Engineer: The target is a bacterial DUF86 domain-containing protein.

Target sequence: MPNPRDIRDYLHDILHDIDNARNFTSNMSLPEFQADEKTIYAVAKCLENIGEAVKRMPDDIRDKYNIIPWREIAGMRDILSHEYFQVEVAEMWITVQNDLQSLEDAVKQILSEMEFRQ

Starting minibinder: MKKKVVAFDSGFGRLILSPMKQPENKKILEDYKNGKDKEKNLKILIKIMKKFGFSLFTDEEIKEIIDELVK

Here is the predicted structure of the unmutated complex.
Amino acid sequence: MPNPRDIRDYLHDILHDIDNARNFTSNMSLPEFQADEKTIYAVAKCLENIGEAVKRMPDDIRDKYNIIPWREIAGMRDILSHEYFQVEVAEMWITVQNDLQSLEDAVKQILSEMEFRQ
Amino acid sequence: MKKKVVAFDSGFGRLILSPMKQPENKKILEDYKNGKDKEKNLKILIKIMKKFGFSLFTDEEIKEIIDELVK
């Protein structure tokens, strides 16, 4: 079972990989992303890392913050690690553009609430 | 179990569903929808989905998702 310091580290890893995925795709259109295999791999790695960190979250955090789709994010790690070529690149793009913000907001809230538990 | 996230409700869910848009998987899904070898095709679809990222979902949950996809 991870201790609170490890949980905070995983949450910060998520924030770091969100920032990277955004930076790698900044000023890009979807057609440009689809044509940029190097950036696709980099973003896929960011999403895989996010999914790995999510897999490390203990059940009590998952239950408390159940608005976050924990199982889907963990599944994202598995598919990107093992079946990368089956993932539709456009859905990867959409996830980066539309869904990382809500995860980032939730992670920041978890970190803030861990600070106020004392 | 207290809250079930349907795969269509988040971008993450749609991302792990995206392999079902591949032609061979789409054909199996259509055959299932049309009742062709329904039990056999359902078993194939559940295996495919667990391979692509639904390993933390029960077979019953995956069947519900498949049934929604073919509505």

Analyst: Every structure and binding outcome here is a computer prediction, with nothing measured.

Engineer: What does F57N do to the binder?

Analyst: Predicted affinity falls sharply. The binder's F57 sits in a loop and rests against target R71 and E72, whereas the asparagine variant has no reliable binding pose. A ring can cover the hydrocarbon stems of those charged side chains, and a small amide probably covers too little.

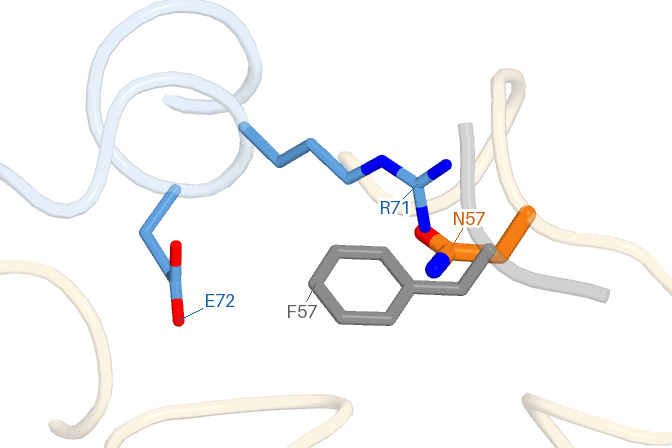
F57N beside target R71 and E72, with the old side chain gray, the new one orange and target residues blue. Here and below, any dashes link polar atoms that lie close in one sampled model; a bond that most other predictions lack is treated as absent in the text.

Engineer: And I16F+P19I+F52N?

Analyst: It comes out far behind in the prediction. In the parent's first helix, I16 touches target E72, G75 and M76, and P19 meets target I79 and Q86. The binder's loop residue F52 lies against target E83 and Q86. No convincing complex forms. Crowding in the helix or loss of the loop's ring could each be responsible.

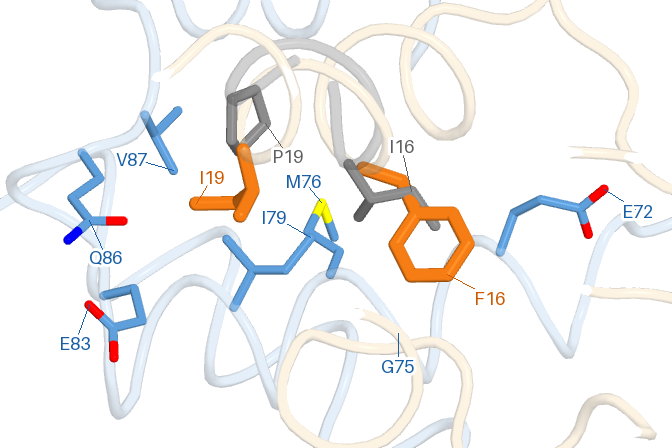
I16F and P19I near target G75, M76, I79 and Q86.

Engineer: How does V5I+F12N+L15R fare?

Analyst: The modelled interaction gets much weaker, with no dependable pose. Binder V5 has no lasting contact, but F12 nestles among target residues including P69, I73, M76 and L100, and binder L15 meets target M76, V87 and M92. An amide and a charge probably suit this greasy surface poorly.

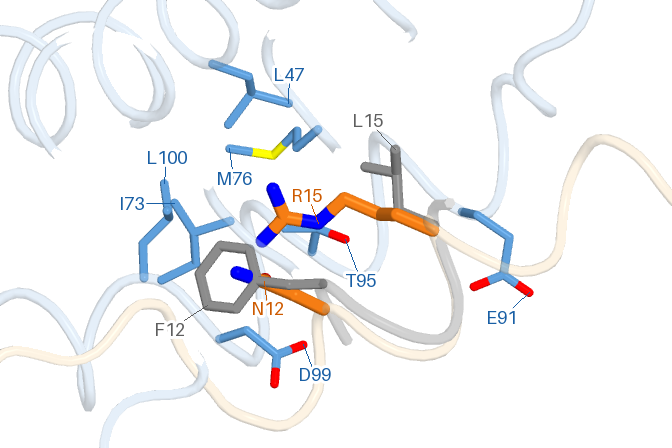
L15R and F12N overlaid on the parent's pose, near target I73, M76, T95 and L100.

Engineer: What about V6A+P19E+F52M?

Analyst: That is predicted to diminish binding greatly, and the placement becomes uncertain. Binder V6 only grazes target E72, so I suspect the other mutations. P19E brings a charge toward the target's hydrophobic I79, while F52M swaps a flat ring for a flexible chain. Their effects can't be separated.

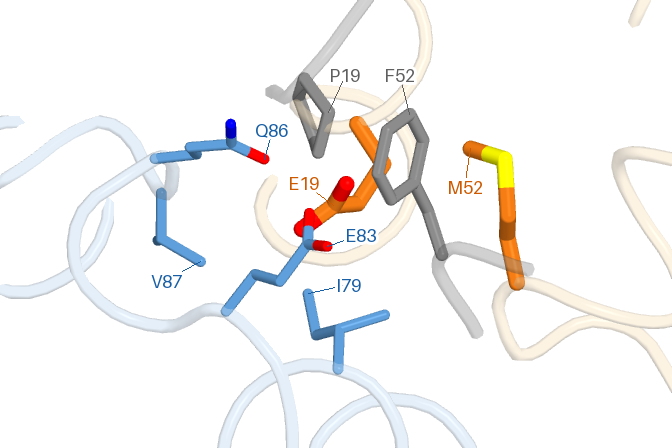
P19E and F52M with target I79, E83, Q86 and V87.

Engineer: What happens with V5A+I16V+L56V?

Analyst: Predicted affinity drops steeply, and no trustworthy pose remains. Shortening binder I16 may loosen its fit against target G75 and M76. Binder L56 touches target R71 and hydrogen-bonds to it through the backbone, and valine's branching near the backbone could disturb that loop. Either explanation is only an inference.

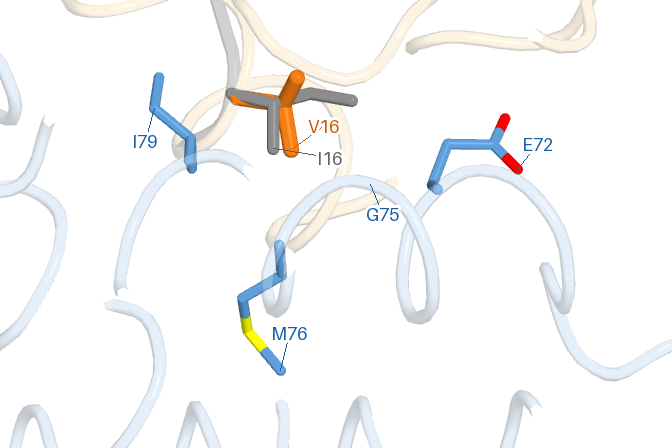
I16V facing target E72, G75, M76 and I79.

Engineer: Where does F12W+Q22E+E61P land?

Analyst: Far behind the parent in the prediction, without a settled pose. Tryptophan may be too large for the site binder F12 occupies. Proline removes the salt bridge from binder E61 to target R71 and may strain the fourth helix. Binder Q22 only brushes target Q86, making it a less obvious suspect.

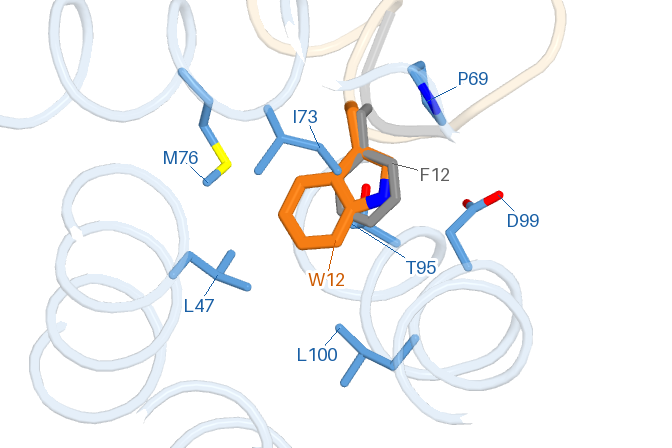
F12W among target P69, I73, M76 and L100.

Engineer: And S18T on its own?

Analyst: Predicted affinity rises, and this becomes the parent. In the binder's first helix, serine touches target E88 and hydrogen-bonds to its backbone. Threonine lies against target Q86 and V87 instead. Binder Q22 also settles against target Q86, while binder L15 loses target V87. The added methyl group plausibly fits this target loop well enough to outweigh the lost hydrogen bond.

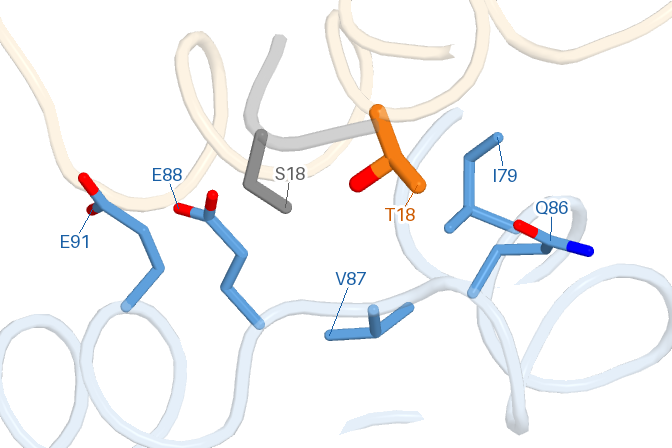
S18T beside target Q86, V87 and E88.

Engineer: What comes of V6L+F12I+L56A?

Analyst: Predicted binding is essentially unchanged, so the parent stays. Binder I12 gives up target P69 and L100 but hydrogen-bonds through its backbone to target T95 and D99, while binder G11 loses its bond to T95. Binder L15 shifts from target E91 and T95 to I79 and V87, and binder K21 gains a salt bridge to target E91. These trades may cancel. Binder L6 still only skims target E72, and A56 keeps both the packing and the backbone bond with target R71, so leucine's bulk seems dispensable there.

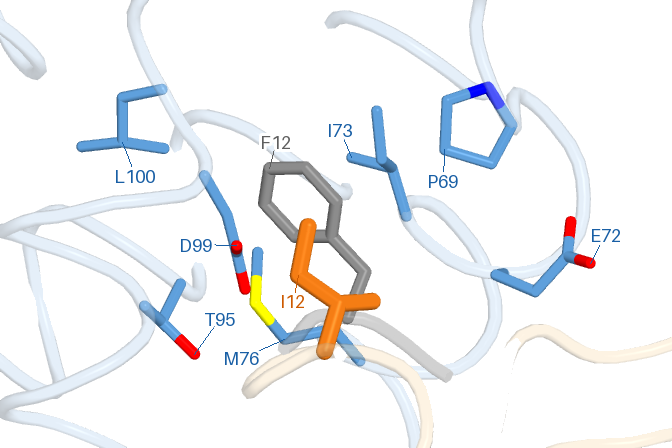
F12I with target I73, M76, T95 and D99.

Engineer: How about A7D+F12I+F57H?

Analyst: The modelled interaction gets stronger, and all three mutations carry forward. Binder H57 keeps a ring against target R71 and E72 and adds a hydrogen bond to E72. That may be why histidine is accepted where asparagine is not: it offers polarity along with a flat face.

Binder I12 again makes its backbone bonds, L15 gains target I79 and V87, and K21 pairs with target E91, while binder R14 loses its salt bridge to E91. Binder D7 has no lasting contact. The histidine is an appealing explanation, but no variant isolates it.

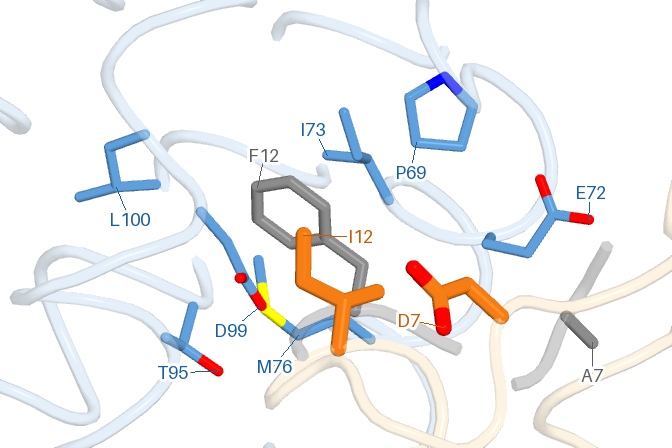
F12I and A7D, with target E72, I73, T95 and D99.

Engineer: What does E61M do?

Analyst: Predicted affinity falls. Methionine in the binder's fourth helix still touches target R71, but it cannot form glutamate's salt bridge. Binder F52 also loses contact with target I79. As a lone mutation, this suggests that a negative charge serves better here than hydrophobic contact alone.

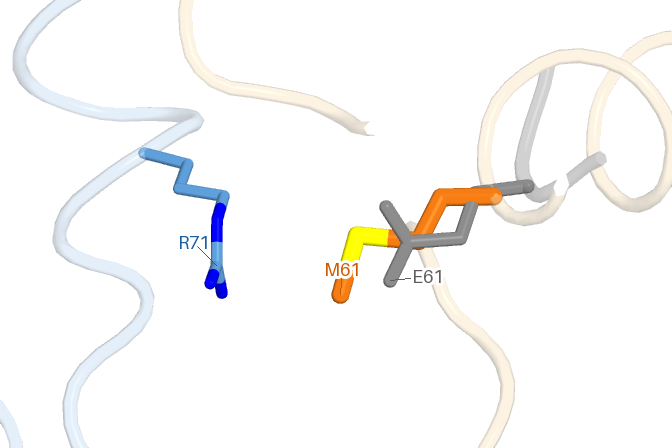
E61M next to target R71.

Engineer: And E30K+I48V+D67E?

Analyst: The prediction stays about level, and the parent is kept. These positions lie in the binder's second, third and fourth helices, and none has a persistent target contact before or after, which fits the lack of effect.

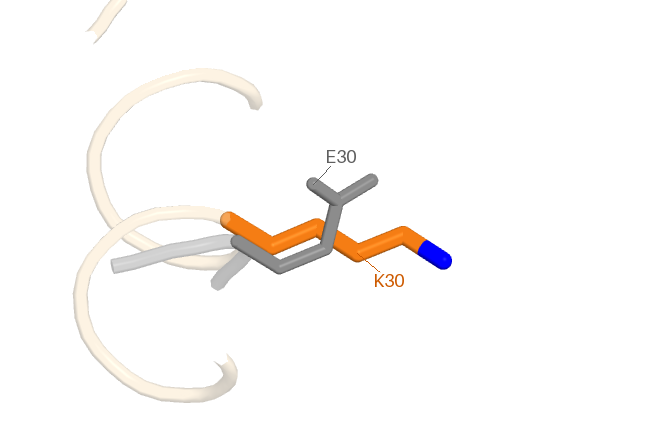
E30K, with no target residue close enough to show.

Engineer: What is the result of K3E+R14Y+K21W?

Analyst: The modelled interaction weakens greatly. Binder E3 gains a salt bridge to target R71, though it also approaches the like-charged target E72. Binder Y14 touches target E88 and E91, where arginine touches E91. Binder W21 has no stable contact, so lysine's salt bridges to both glutamates vanish. Binder L15, I16 and F52 all lose target I79 too. The new ion pair apparently cannot repay these losses.

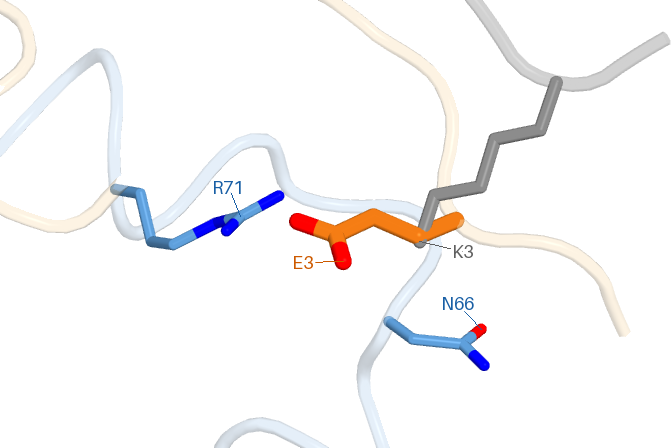
K3E near target N66 and R71, with the parent overlaid on the new pose.

Engineer: How does R14H+T18I+K21N compare?

Analyst: It is predicted to diminish binding sharply. Binder H14 hydrogen-bonds to target E91, and I18 keeps threonine's contacts with target Q86 and V87. But binder N21 makes no lasting contact, and L15 and I16 again lose target I79, with L15 also leaving target V87. Like the previous step, this removes the positive charges at binder positions 14 and 21. They may help seat the helix against the target's glutamates, though neither is changed alone.

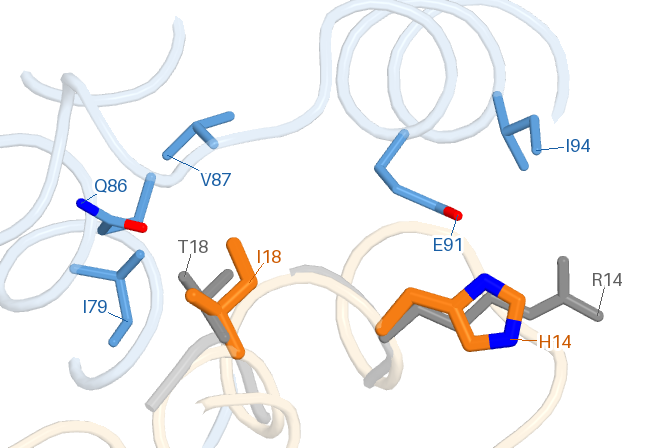
T18I and R14H near target Q86, V87 and E91.

Engineer: And M20L?

Analyst: Predicted affinity holds about steady, so it isn't adopted. Although position 20 is in the binder's first helix, neither side chain consistently reaches the target. Binder K3 comes near the like-charged target R71, with no evident cost.

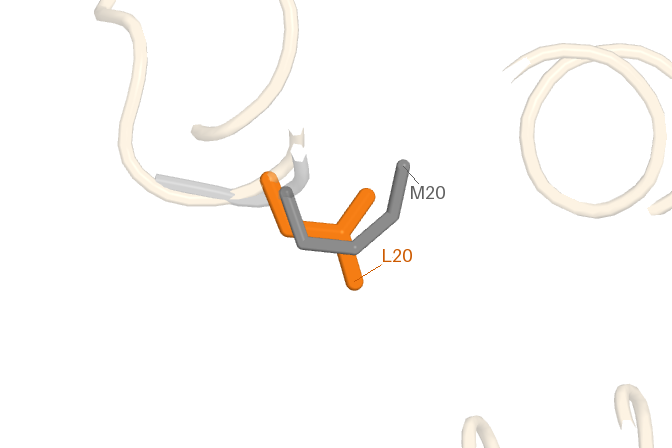
M20L, with no target residue within drawing range.

Engineer: What about V6L+E30K+L56A?

Analyst: This comes out ahead in the prediction and becomes the parent. Binder L6 still just grazes target E72, K30 has no regular contact, and A56 preserves the backbone bond and packing with target R71. The contacts don't explain the gain. Each mutation also appears in an earlier step with little net effect, so the surrounding sequence may matter.

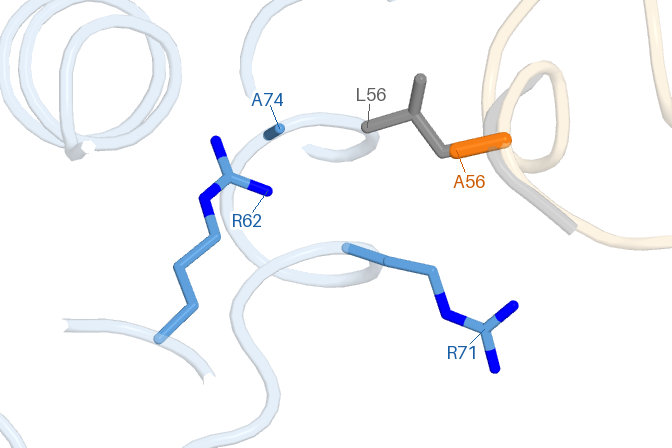
L56A with target R62, R71 and A74.

Engineer: What happens with K3E+S10P+Q22M?

Analyst: Predicted affinity falls a long way. Binder E3 and P10 lose the faint contacts of the residues they replace, while M22 still meets target Q86. Nearby, binder G11 loses its backbone bond to target D99, and I12 loses its bond to target T95 and its contact with E72. Binder I12 and R14 pick up other contacts, including an R14 salt bridge to target E91, apparently without compensating. Proline may distort the entry to the first helix, though that is unproven.

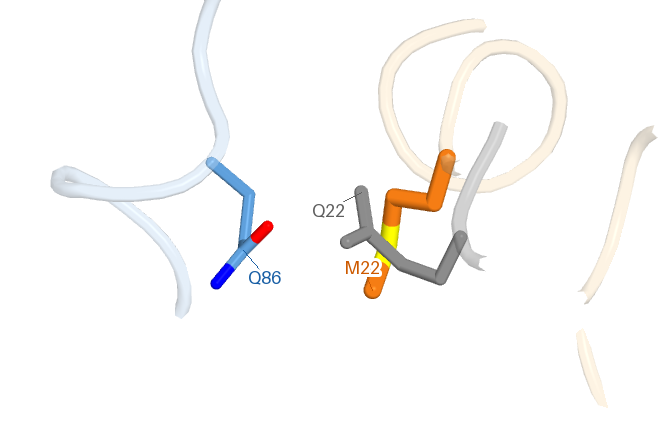
Q22M beside target Q86.

Engineer: And L6F?

Analyst: The modelled interaction is about as strong as before, so leucine stays. The ring in this binder loop makes fuller contact with target E72, but extra contact here brings no clear predicted benefit.

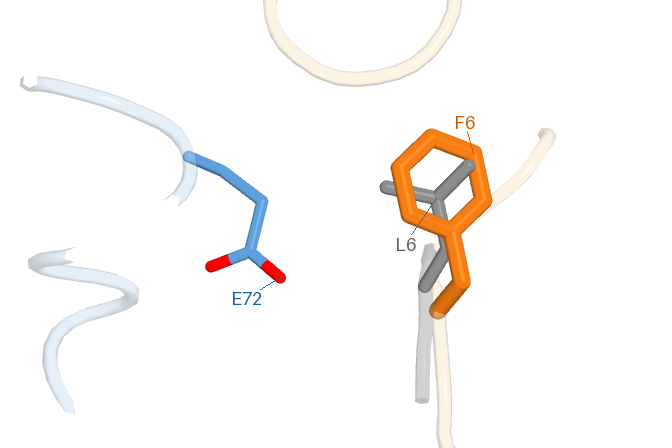
L6F beside target E72.

Engineer: How does L6F+L15Q+I16Q turn out?

Analyst: Far behind in the prediction, with no credible pose. Since L6F alone is neutral, the glutamines are the likely cause. Between them, binder L15 and I16 cover target M76, I79, V87 and M92, and polar amides are probably poor partners for those hydrophobic side chains.

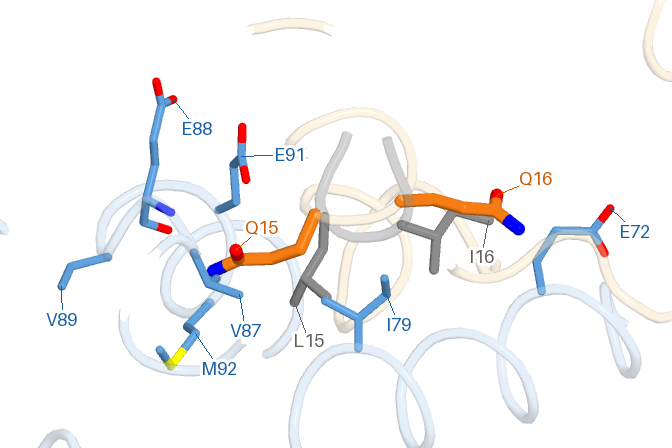
L15Q and I16Q overlaid on the parent's pose, near target E72, I79, V87 and M92.

Engineer: And L15R+T18Q+G53A?

Analyst: The modelled interaction gets far weaker, and the binder finds no reliable placement. Arginine again puts a charge on the hydrophobic patch under binder L15. Glutamine may fit target Q86 and V87 less well than threonine, and alanine could strain the binder loop at G53, which skims target R71, G75 and I79. Position 15 is my main suspect, though it never changes alone.

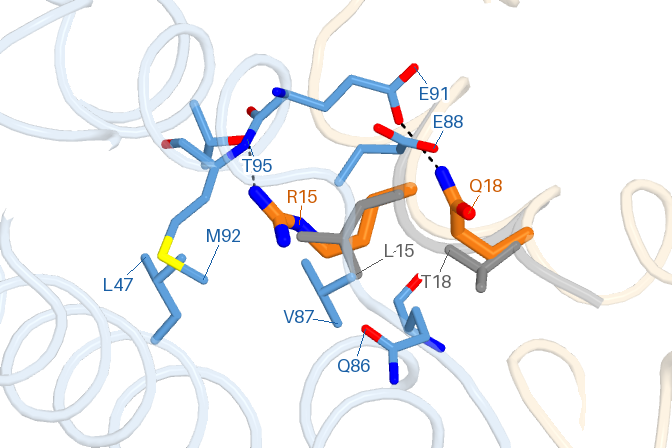
L15R and T18Q near target Q86, V87, E91 and M92.

Engineer: Which design is best overall?

Analyst: The one carrying V6L+A7D+F12I+S18T+E30K+L56A+F57H. It comes out far ahead of the start in the prediction, with a confidently modelled interface.

Its sequence: MKKKVLDFDSGIGRLILTPMKQPENKKILKDYKNGKDKEKNLKILIKIMKKFGFSAHTDEEIKEIIDELVK

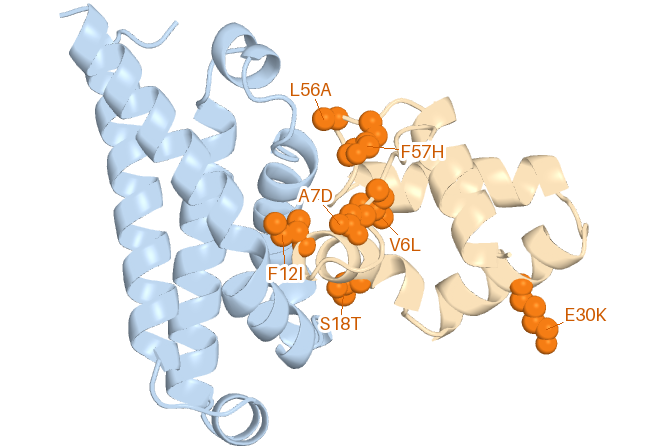
The whole final complex, with the target pale blue, the binder pale orange and side chains that differ from the start as orange spheres.

Engineer: So what does this target want from a binder?

Analyst: The predictions favor a helix that lays hydrophobic side chains, the binder's I12, L15 and I16, across target I73, M76, I79, V87 and M92. Backbone hydrogen bonds from binder G11 and I12 hold its start against target T95 and D99. Further along, they favor threonine at binder position 18 against target Q86 and V87, and positive residues at 14 and 21 facing target E88 and E91. Binder P19 and F52 add cover over target I79.

Around target R71 and E72, they favor a ring at binder position 57, with histidine able to add a hydrogen bond, and glutamate at 61 for the salt bridge. Alanine suffices at 56, where the backbone makes the bond.

The clearest things to avoid are F57N and E61M, each predicted to diminish binding alone. Combined mutations also argue, less directly, against polar or charged side chains at binder positions 12, 15 and 16, oversized rings at 12 and 16, proline at 10, and stripping the positive charges from 14 and 21.